The target was a C-type cytochrome from Alphaproteobacteria, and the difficulty lay in how mixed its surface was at the chosen site. Greasy leucine, isoleucine, proline and alanine side chains sat among acidic, basic and amide groups, so a binder had to bury nonpolar surface without stranding a charge or a polar group. The starting binder was an antibody Fv with one heavy and one light variable domain. All structures here were computed, and every verdict on binding was a prediction drawn from the modelled interface, not a measurement.

Target sequence: MQKVILCVMAGLLGACDGSQSDNERTVLLPPTPAQIAFAEDAMPTNENLSEKYDRSCRACHSLVDAAAPLTGHSAAWKIRLDARDWEGLLASTRNGFNAMPINGYCNDCSDDDLNGLIEFMSGETKP

Starting binder: VH: DVQLKQSGPGLVQPSQSLSITCTVSGFSLSTSVIHWVRQSPGKGLEWLGVITLFGNTVYNAAFISRLTISKDNSKSQVFFKMNSLQANDTGIYYCGRPYWEEAIRYWGQGTSVTVSS VL: DIQMTQTTSSLSASLGDRVTISCRASQDVGVFLNWYQQKPDGTVKLLIYYTSYLQSGVPSRFSGSGSGTDYSLTISNLEQEDIATYFCQQSWSTTWTFGGGTKLEIK

A model of the two together, with the target as the first chain:
């Protein structure tokens, strides 16, 4: 997890948590308390995506029990990506799926916007 | 301390309506999703529908013509109403809550319903 | 709708036995397969989600496996408290469907 970012200013522990990208993939399936807290507060850094996320996807994907994959819970997003691939996730967003409404409530999102939001929430990169 | 506590009548006459209240505690109804499932002797467990955190519903097509699920977030209550009950609607009715997973993690205690003449 | 079939409706076994309960889906449901335990008093609890992951508090003698259309729940070292009816359920589609259940009894 984010051990190095725990802001060890002076006297830091340089190797305290293994922040390498390949080694940072979570093996735990349930979301941890840290992942739940991350989802509640996390926002895209891109200003356009941040505005769109806040008024749409965030309503469900920031909440652990909204029956939606939690932002930053990579295991849950990977399960869906393995099952339906990137194009399937985009189509589900456009058309609605289960409790997720058409366009994920972002009716003015372009495909590039939706791809960026899925990248933010999943931690994955569009193929 | 997540609990889903169900109330409602146990005996219903044919053609009448069934009403069940699922009262929840230990979580906020305004941020969660509630499913309904029944169990009948002839068909085992059947998923009936779901109400979302926004109050939108998705119903099993077999029940959509006679089923209404609604809620009152301020009372922490979900309301289940099914019309035109017949004998084959006899069974146990459950409300249930997922958490992060696509499954019903928390179950109400069930409401036993008998439809008899 | 996706039909879930548990062809064995009732099963008897002895304490300590290894028991396998089968579930077949009418189409590929991937990992989106769950198992529930219903005790004789009507209490229902989630045992396994996403085919093979144990829910918190479930004894390690329970395990799940499968892929495509064929899935199974295994109970190793059967105990008295395992008297229950076991249901599989798919969450691949919007309309969730359950198997018919397998009632497990101890001889």
């Amino acid at each position: 997890m984010q051990k190095v970012i725990l802001c060890v200013m002076a006297g830091l522990l340089g190797a305290c948590d293994g922040s390498q990208s390949d080694n940072e993939r979570t093996v735990l399936l349930p979301p941890t308390p840290a992942q739940i807290a991350f989802a509640e507060d996390a926002m895209p850094t891109n200003e356009n995506l941040s505005e769109k996320y806040d008024r749409s996807c965030r309503a469900c994907h920031s909440l652990v029990d909204a029956a939606a994959p939690l932002t930053g819970h990579s295991a849950a997003w990977k399960i869906r990506l393995d099952a339906r691939d990137w194009e399937g996730l985009l189509a589900s967003t456009r058309n609605g799926f289960n409790a997720m409404p058409i366009n994920g409530y972002c009716n003015d999102c372009s495909d590039d916007d939706l791809n960026g939001l899925i990248e933010f929430m999943s931690g994955e990169t569009k193929p | 301390d997540v609990q889903l506590k169900q109330s409602g009548p146990g005996l219903v006459q044919p053609s009448q309506s069934l009403s069940i209240t699922c009262t929840v505690s230990g979580f906020s109804l305004s941020t969660s999703v509630i499913h309904w499932v029944r169990q009948s002797p002839g068909k085992g467990l059947e998923w009936l529908g779901v109400i979302t955190l926004f109050g939108n519903t998705v119903y099993n097509a077999a029940f959509i013509s006679r089923l209404t699920i609604s809620k009152d977030n301020s009372k922490s209550q979900v309301f289940f109403k099914m019309n035109s009950l017949q004998a084959n609607d006899t069974g146990i009715y459950y409300c249930g809550r997922p958490y992060w997973e696509e499954a019903i993690r928390y179950w109400g205690q069930g409401t036993s319903v008998t439809v008899s003449s | 709708d996706i039909q879930m079939t548990q062809t064995t409706s009732s099963l008897s076994a002895s304490l300590g036995d290894r028991v396998t309960i089968s579930c077949r889906a009418s189409q590929d449901v991937g990992v989106f397969l769950n198992w529930y335990q219903q005790k004789p008093d009507g209490t229902v609890k989630l045992l396994i989600y996403y085919t093979s992951y144990l829910q918190s508090g479930v004894p390690s003698r329970f395990s799940g496996s499968g892929s495509g259309t064929d899935y199974s729940l295994t109970i190793s070292n059967l105990e008295q408290e395992d008297i229950a009816t076991y249901f599989c359920q798919q969450s691949w589609s919007t309309t969730w469907t359950f198997g018919g259940g397998t009632k497990l009894e101890i001889k």

Heavy-chain residues carry the prefix H: and light-chain residues L:, while residues without a prefix belong to the target. Numbering runs sequentially along each chain and follows no antibody scheme.

In the starting model, the heavy chain covered the loop around L63, V64 and D65 and reached C60, A66, A99 and Y105. H:W100 lay against L29, P30, P31 and H73. Two charge pairs framed this region, H:R97 with D65 and H:E102 with R80. The light chain covered L29, I79, A83 and R84, mostly with aromatic side chains, and L:T94 hydrogen-bonded to N98. Each candidate below was built on the running best at that point, which at first was this starting design.

## Candidate 1: H:Y99E

The first mutation replaced a heavy-chain CDR3 tyrosine with glutamate. Mutant: H:Y99E; predicted classification: affinity-reducing. The starting design stayed the running best. H:Y99 had rested against V64 and D65. H:E99 instead placed a negative charge near the negative D65, although a backbone-to-backbone hydrogen bond with A67 appeared. Repulsion between like charges was the likely reason for the loss. The hydrogen bond from L:T94 to N98 also disappeared from the model.

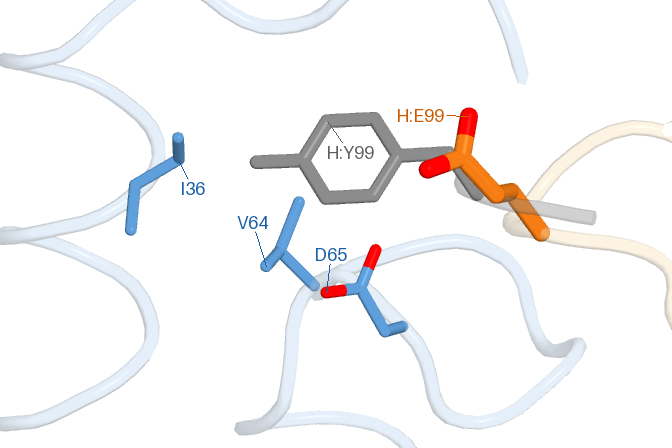
Close-up of H:Y99E with target residues I36, V64 and D65; the old side chain is gray, the new one orange and the target blue. The close-ups each come from a single predicted structure, whose polar contacts are dashed; the text follows the consensus of the predictions, so the two can differ.

## Candidate 2: H:S32K and H:Y99F

This candidate paired a lysine in heavy-chain CDR1 with a phenylalanine at H:99. H:S32K plus H:Y99F vs. the running best, predicted binding: a large advantage to the running best, which was kept. Before the change, H:S32 made only slight contact with D65, and H:Y99 lay on V64 and D65. The new side chains could not be placed reliably in the model, so the contacts offered no explanation. Nor could the cost be divided between the two mutations.

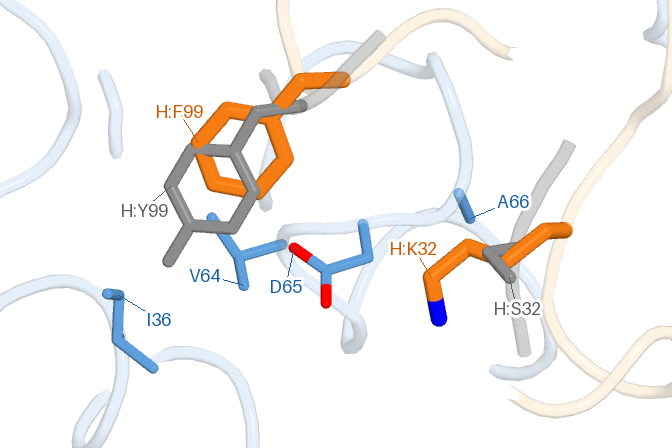
Close-up of H:Y99F and H:S32K with target residues I36, V64, D65 and A66.

## Candidate 3: L:Y49D and L:T94A

Here a light-chain framework tyrosine became aspartate, and a CDR3 threonine became alanine. With both swapped in, the binder ended up as a weaker binder by prediction, and the running best did not change. L:Y49 had covered L29, whereas L:D49 held no lasting contact with the target. L:T94 had hydrogen-bonded to N98, whereas L:A94 could only rest against F97. Trading a nonpolar contact and a hydrogen bond for less probably explained the drop, but the two losses were not separated. L:Y50 also moved off I79.

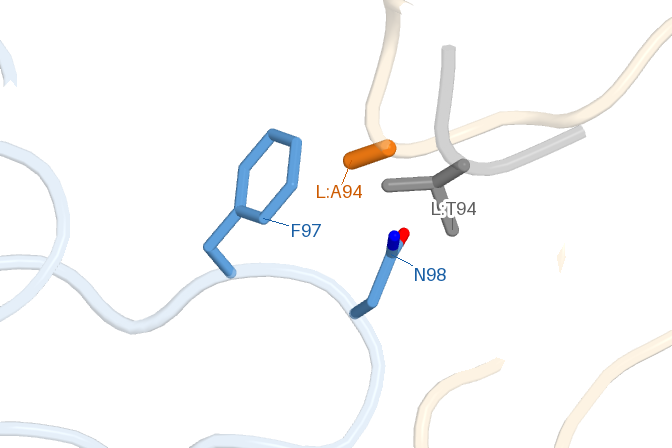
Close-up of L:T94A with target residues F97 and N98.

## Candidate 4: L:F32Y

This mutation added a single hydroxyl to a phenylalanine in light-chain CDR1. Predicted binding by the L:F32Y variant trailed that of the running best by a wide margin, so the phenylalanine was retained. L:F32 had sat against I79 and A83, both nonpolar. The tyrosine had no dependable placement, so the contacts did not show what went wrong. One tentative inference was that a polar group was poorly suited to that greasy pocket.

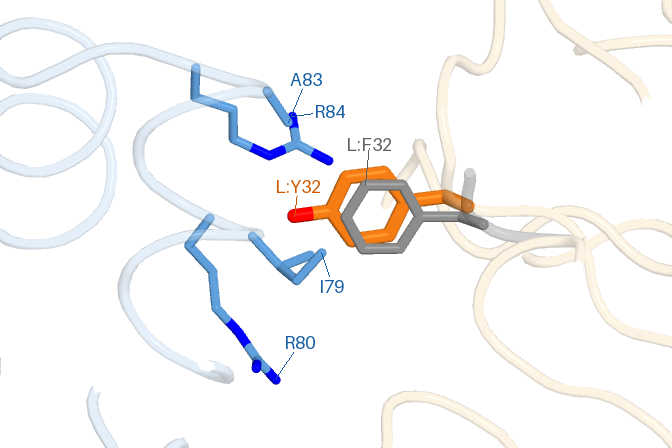
Close-up of L:F32Y with target residues I79, R80, A83 and R84.

## Candidate 5: L:Y53V

A tyrosine in light-chain CDR2 was exchanged for the smaller, nonpolar valine. Mutant: L:Y53V; predicted classification: affinity-neutral. With no gain to carry forward, the running best remained the starting design. L:Y53 had touched L29, and L:V53 touched neighbouring L28 instead. H:W100 and L:Y50 also picked up L28, while L:Y49 let go of L29. One nonpolar contact seemed to have stood in for another, which would fit a tie.

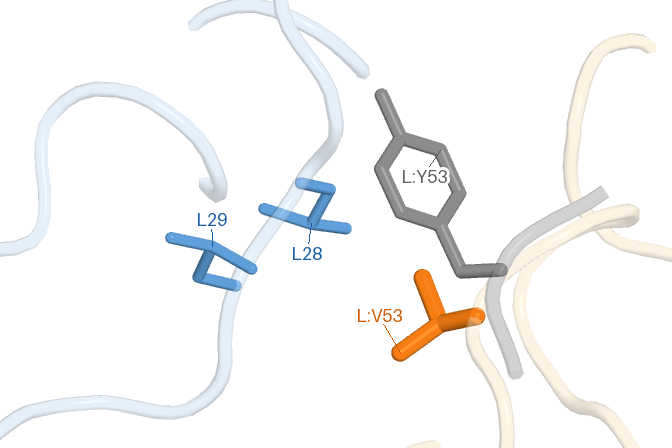
Close-up of L:Y53V with target residues L28 and L29.

## Candidate 6: H:T52N and L:W96Q

This candidate joined an asparagine in heavy-chain CDR2 to a glutamine in light-chain CDR3. H:T52N plus L:W96Q vs. the running best, predicted binding: advantage to the variant. Both mutations were carried forward in a new running best. H:T52 had only rested against A99, while the side chain of H:N52 hydrogen-bonded to the backbone of A99. Position L:96 had no lasting target contact before or after. The added polar contact at H:52 was a plausible source of the gain, but the mutations were never tested apart. L:T94 also gained a hydrogen bond to the backbone of N98.

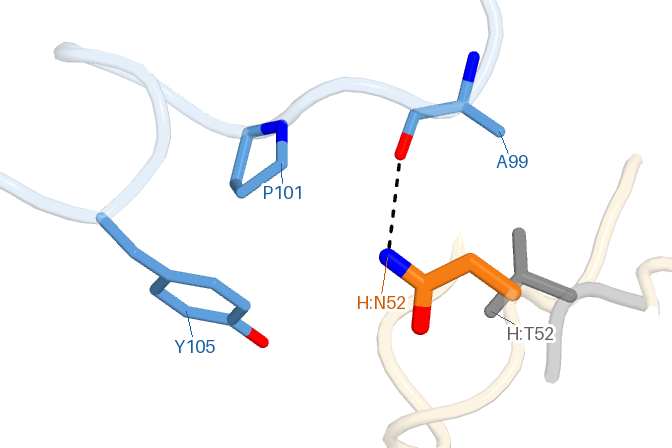
Close-up of H:T52N with target residues A99, P101 and Y105.

## Candidate 7: H:L53Y

In heavy-chain CDR2, a leucine gave way to the bulkier tyrosine. Swapping in H:L53Y left the binder a much weaker binder by prediction, and H:L53 stayed. Both the leucine and the tyrosine lay against C60, so the direct contact did not account for the result. The tyrosine's extra size may have strained a close fit, though that was only an inference. A backbone hydrogen bond between H:W100 and V64 was lost as well.

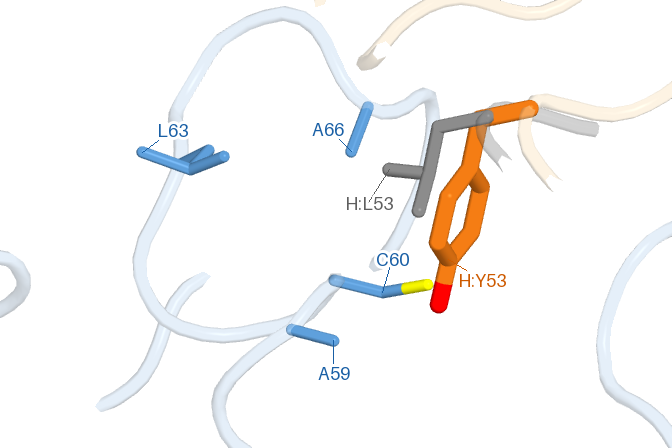
Close-up of H:L53Y with target residues A59, C60, L63 and A66.

## Candidate 8: L:T94R

The small threonine in light-chain CDR3 was replaced by a long, positively charged arginine. Predicted binding by the L:T94R variant trailed that of the running best by a large margin, and the threonine was kept. In the running best, L:T94 hydrogen-bonded to both the backbone and the side chain of N98 and lay against that residue. L:R94 made only loose contact across N95, G96, F97, N98 and M100. The arginine was probably too large to keep the compact polar contact that threonine made.

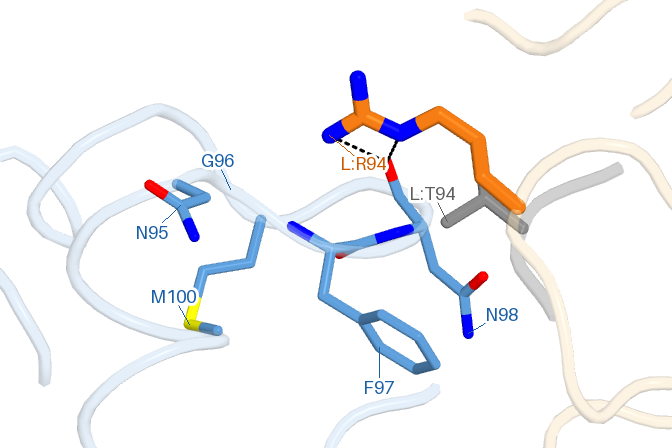
Close-up of L:T94R with target residues N95, G96, F97, N98 and M100.

## Candidate 9: H:Y99W and L:W92Q

This pair put a tryptophan at H:99 and removed one at L:92, where glutamine took its place. Mutant: H:Y99W plus L:W92Q; predicted classification: affinity-reducing. Neither mutation was carried forward. H:W99 held its contacts with V64, D65 and A67 and added a hydrogen bond to D65. L:Q92 kept the hydrogen bond from its own backbone to R84 but lost the tryptophan's cover over A83 and R84. That lost aromatic surface was a reasonable suspect, although the pair left the cause unresolved.

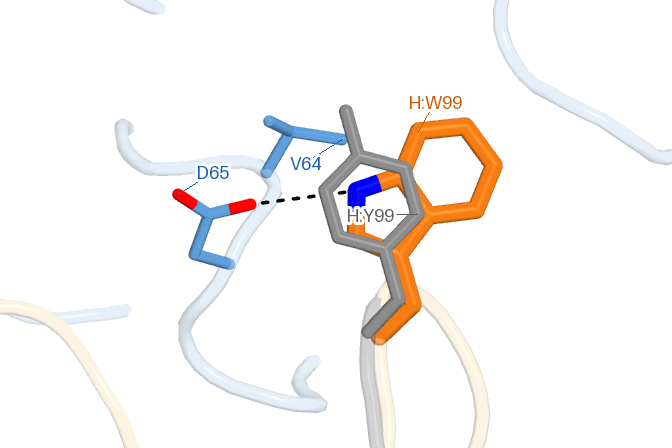
Close-up of H:Y99W with target residues V64 and D65.

## Candidate 10: L:Y50F

This mutation took the hydroxyl off a tyrosine in light-chain CDR2. L:Y50F vs. the running best, predicted binding: a tie, so the tyrosine stayed. L:Y50 had covered L29 and I79 and hydrogen-bonded to R80. L:F50 kept only the contact with I79. The aromatic ring against I79 seemed to matter more here than the hydrogen bond.

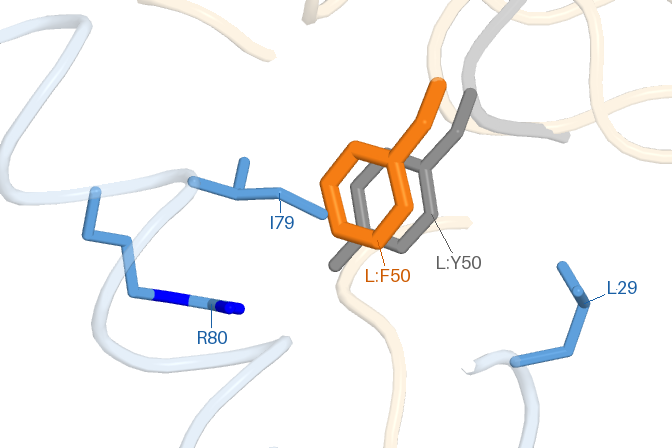
Close-up of L:Y50F with target residues L29, I79 and R80.

## Candidate 11: H:Y99E and L:Y53R

Glutamate returned at H:99, this time alongside an arginine at L:53. With both swapped in, the binder ended up a far weaker binder by prediction, and the running best stood. H:E99 again sat near D65 with the same negative charge, and its backbone link to A67 was gone. L:Y53 had touched T26 and L29, while L:R53 lay against L28. Charge repulsion at D65 again offered a likely reason, in line with the earlier single mutation. The arginine's own share could not be judged.

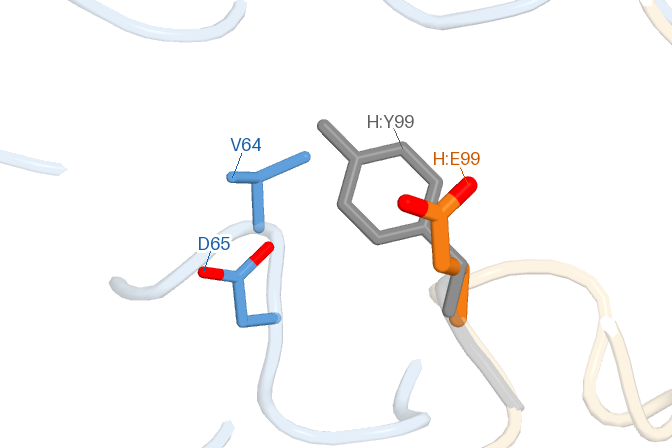
Close-up of H:Y99E with target residues V64 and D65.

## Candidate 12: L:Y50H

Position L:50 was changed again, now from tyrosine to histidine. Predicted binding by the L:Y50H variant fell far behind that of the running best, and the histidine was dropped. L:H50 gave up L29, I79 and the hydrogen bond to R80, and touched L28 instead. Phenylalanine had tied without that hydrogen bond, so losing it was unlikely to be the whole story. The smaller, more polar ring probably served I79 poorly. L:F32 also left A83, and L:T94 lost one of its hydrogen bonds to N98.

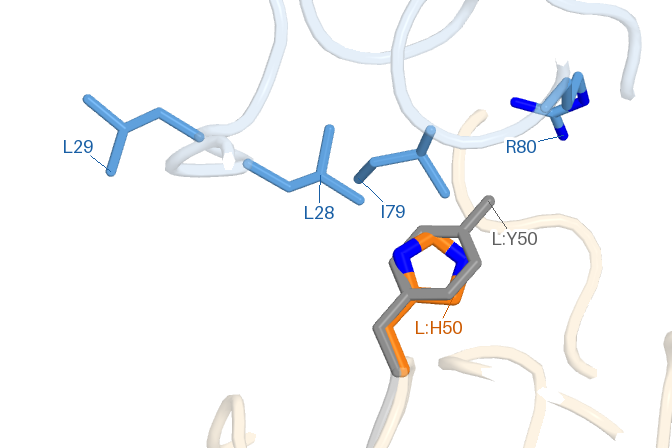
Close-up of L:Y50H with target residues L28, L29, I79 and R80.

## Candidate 13: H:E102N

In heavy-chain CDR3, a glutamate was replaced by the uncharged asparagine. Mutant: H:E102N; predicted classification: strongly affinity-reducing. The glutamate was kept. H:E102 had formed a salt bridge with R80, whereas H:N102 merely rested against A67. Losing the negative partner of a positive target residue was the likely reason.

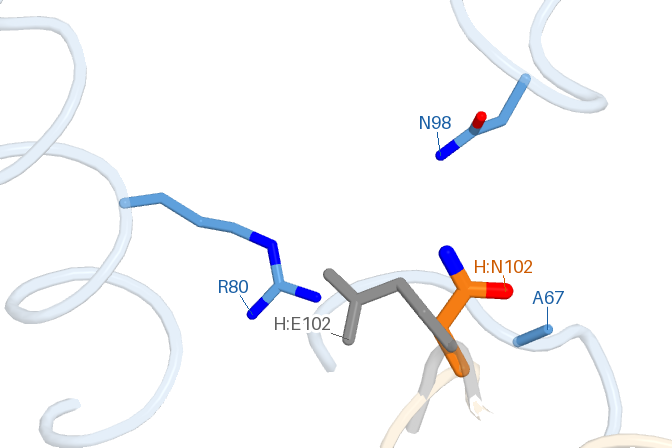
Close-up of H:E102N with target residues A67, R80 and N98.

## Candidate 14: H:N56D

An asparagine in heavy-chain CDR2 became aspartate, nearly the same size but negatively charged. H:N56D vs. the running best, predicted binding: advantage to the variant, which became the new running best. H:N56 had already hydrogen-bonded to Y105 and lain against it. H:D56 kept the hydrogen bond, and H:N52 gained one to the same tyrosine. This stronger polar grip on Y105 may have outweighed the loss of the backbone bond between H:W100 and V64.

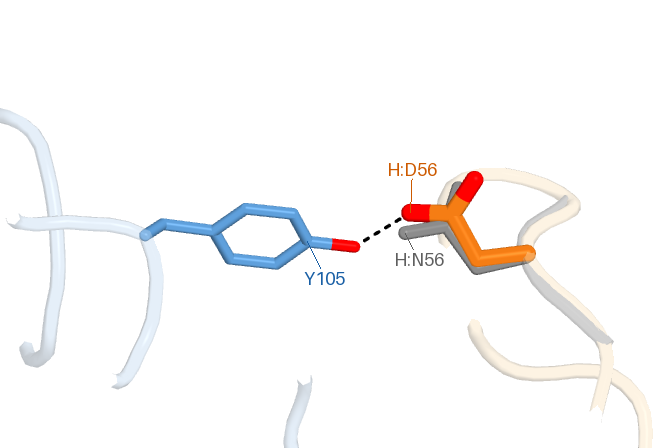
Close-up of H:N56D with target residue Y105, the old binder laid onto the new pose.

## Candidate 15: H:L53K and L:Y50K

Two lysines came in together, one in each chain's CDR2. With both swapped in, the binder ended up a far weaker binder by prediction, and neither was carried forward. H:L53 had covered C60, and L:Y50 had covered L29 and I79 while hydrogen-bonding to R80. Neither lysine could be placed with confidence. Positive charge in nonpolar surroundings, with R80 close to L:50, was a plausible problem, but the separate effects remained unknown.

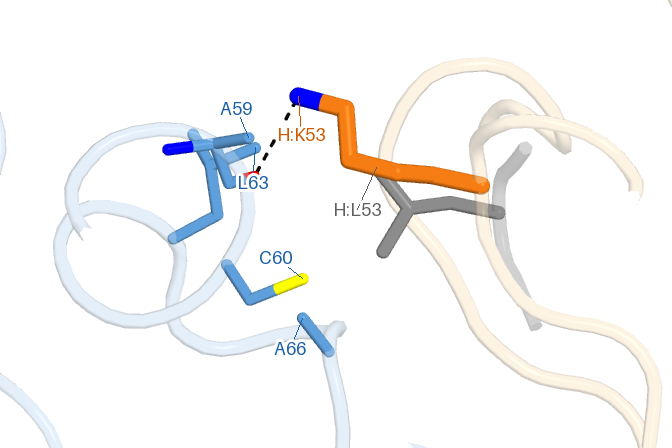
Close-up of H:L53K with target residues A59, C60, L63 and A66.

## Candidate 16: H:F54L and H:R97Y

This candidate combined a smaller nonpolar side chain in heavy-chain CDR2 with a tyrosine in place of a CDR3 arginine. Predicted binding by the H:F54L plus H:R97Y variant surpassed that of the running best, and both mutations were adopted. H:L54 stayed on Y105 but left A59. H:Y97 exchanged the salt bridge with D65 for a hydrogen bond and direct packing against it. H:V33 gained A66 and A67, and H:L53 gained A66. The closer nonpolar contact around A66 may have helped, but credit could not be assigned to either mutation alone.

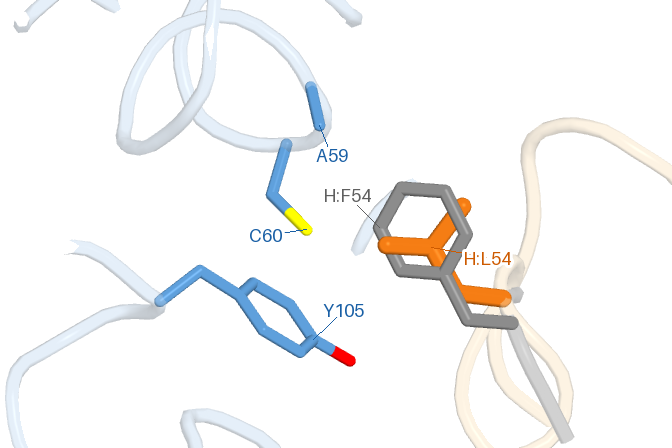
Close-up of H:F54L with target residues A59, C60 and Y105.

## The final design and what the site favored

The last candidate was the overall best, and its predicted binding was far better than that of the start. It carried H:T52N, H:F54L, H:N56D, H:R97Y and L:W96Q.

Final binder: VH: DVQLKQSGPGLVQPSQSLSITCTVSGFSLSTSVIHWVRQSPGKGLEWLGVINLLGDTVYNAAFISRLTISKDNSKSQVFFKMNSLQANDTGIYYCGYPYWEEAIRYWGQGTSVTVSS VL: DIQMTQTTSSLSASLGDRVTISCRASQDVGVFLNWYQQKPDGTVKLLIYYTSYLQSGVPSRFSGSGSGTDYSLTISNLEQEDIATYFCQQSWSTTQTFGGGTKLEIK

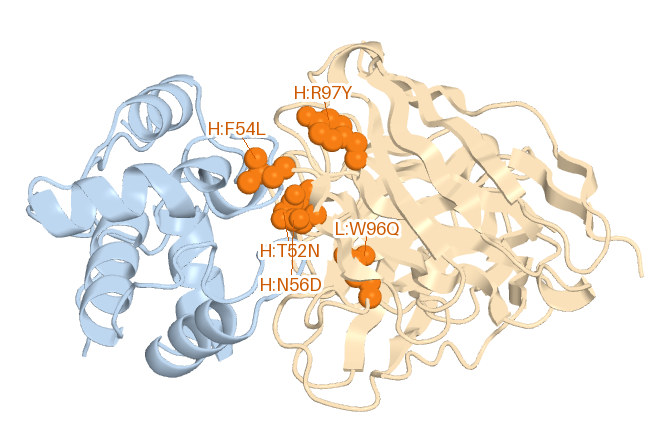
The whole final complex, with the target pale blue, the binder pale orange and the side chains that differ from the start as orange spheres.

The predictions favored a heavy-chain CDR2 that combined polar and nonpolar groups. H:N52 and H:D56 held A99 and Y105 through hydrogen bonds, and H:L53 and H:L54 supplied modest nonpolar bulk. At H:53, tyrosine did far worse alone, and lysine did so as part of a pair.

In heavy-chain CDR3, they favored a negative charge at H:102 facing R80 and no negative charge at H:99 beside D65. Tyrosine was the best residue tried at H:99, though phenylalanine and tryptophan were tested only in pairs. The salt bridge from H:97 to D65 proved replaceable in the company of H:F54L.

On the light chain, the predictions favored phenylalanine at L:32 and an aromatic ring at L:50 against I79, with or without its hydroxyl. They also favored a small side chain at L:94 that could hydrogen-bond to N98. Arginine there did far worse, and alanine did worse alongside a second mutation. L:53 tolerated valine. Keeping tryptophan at L:92 looked prudent, but its importance was never isolated.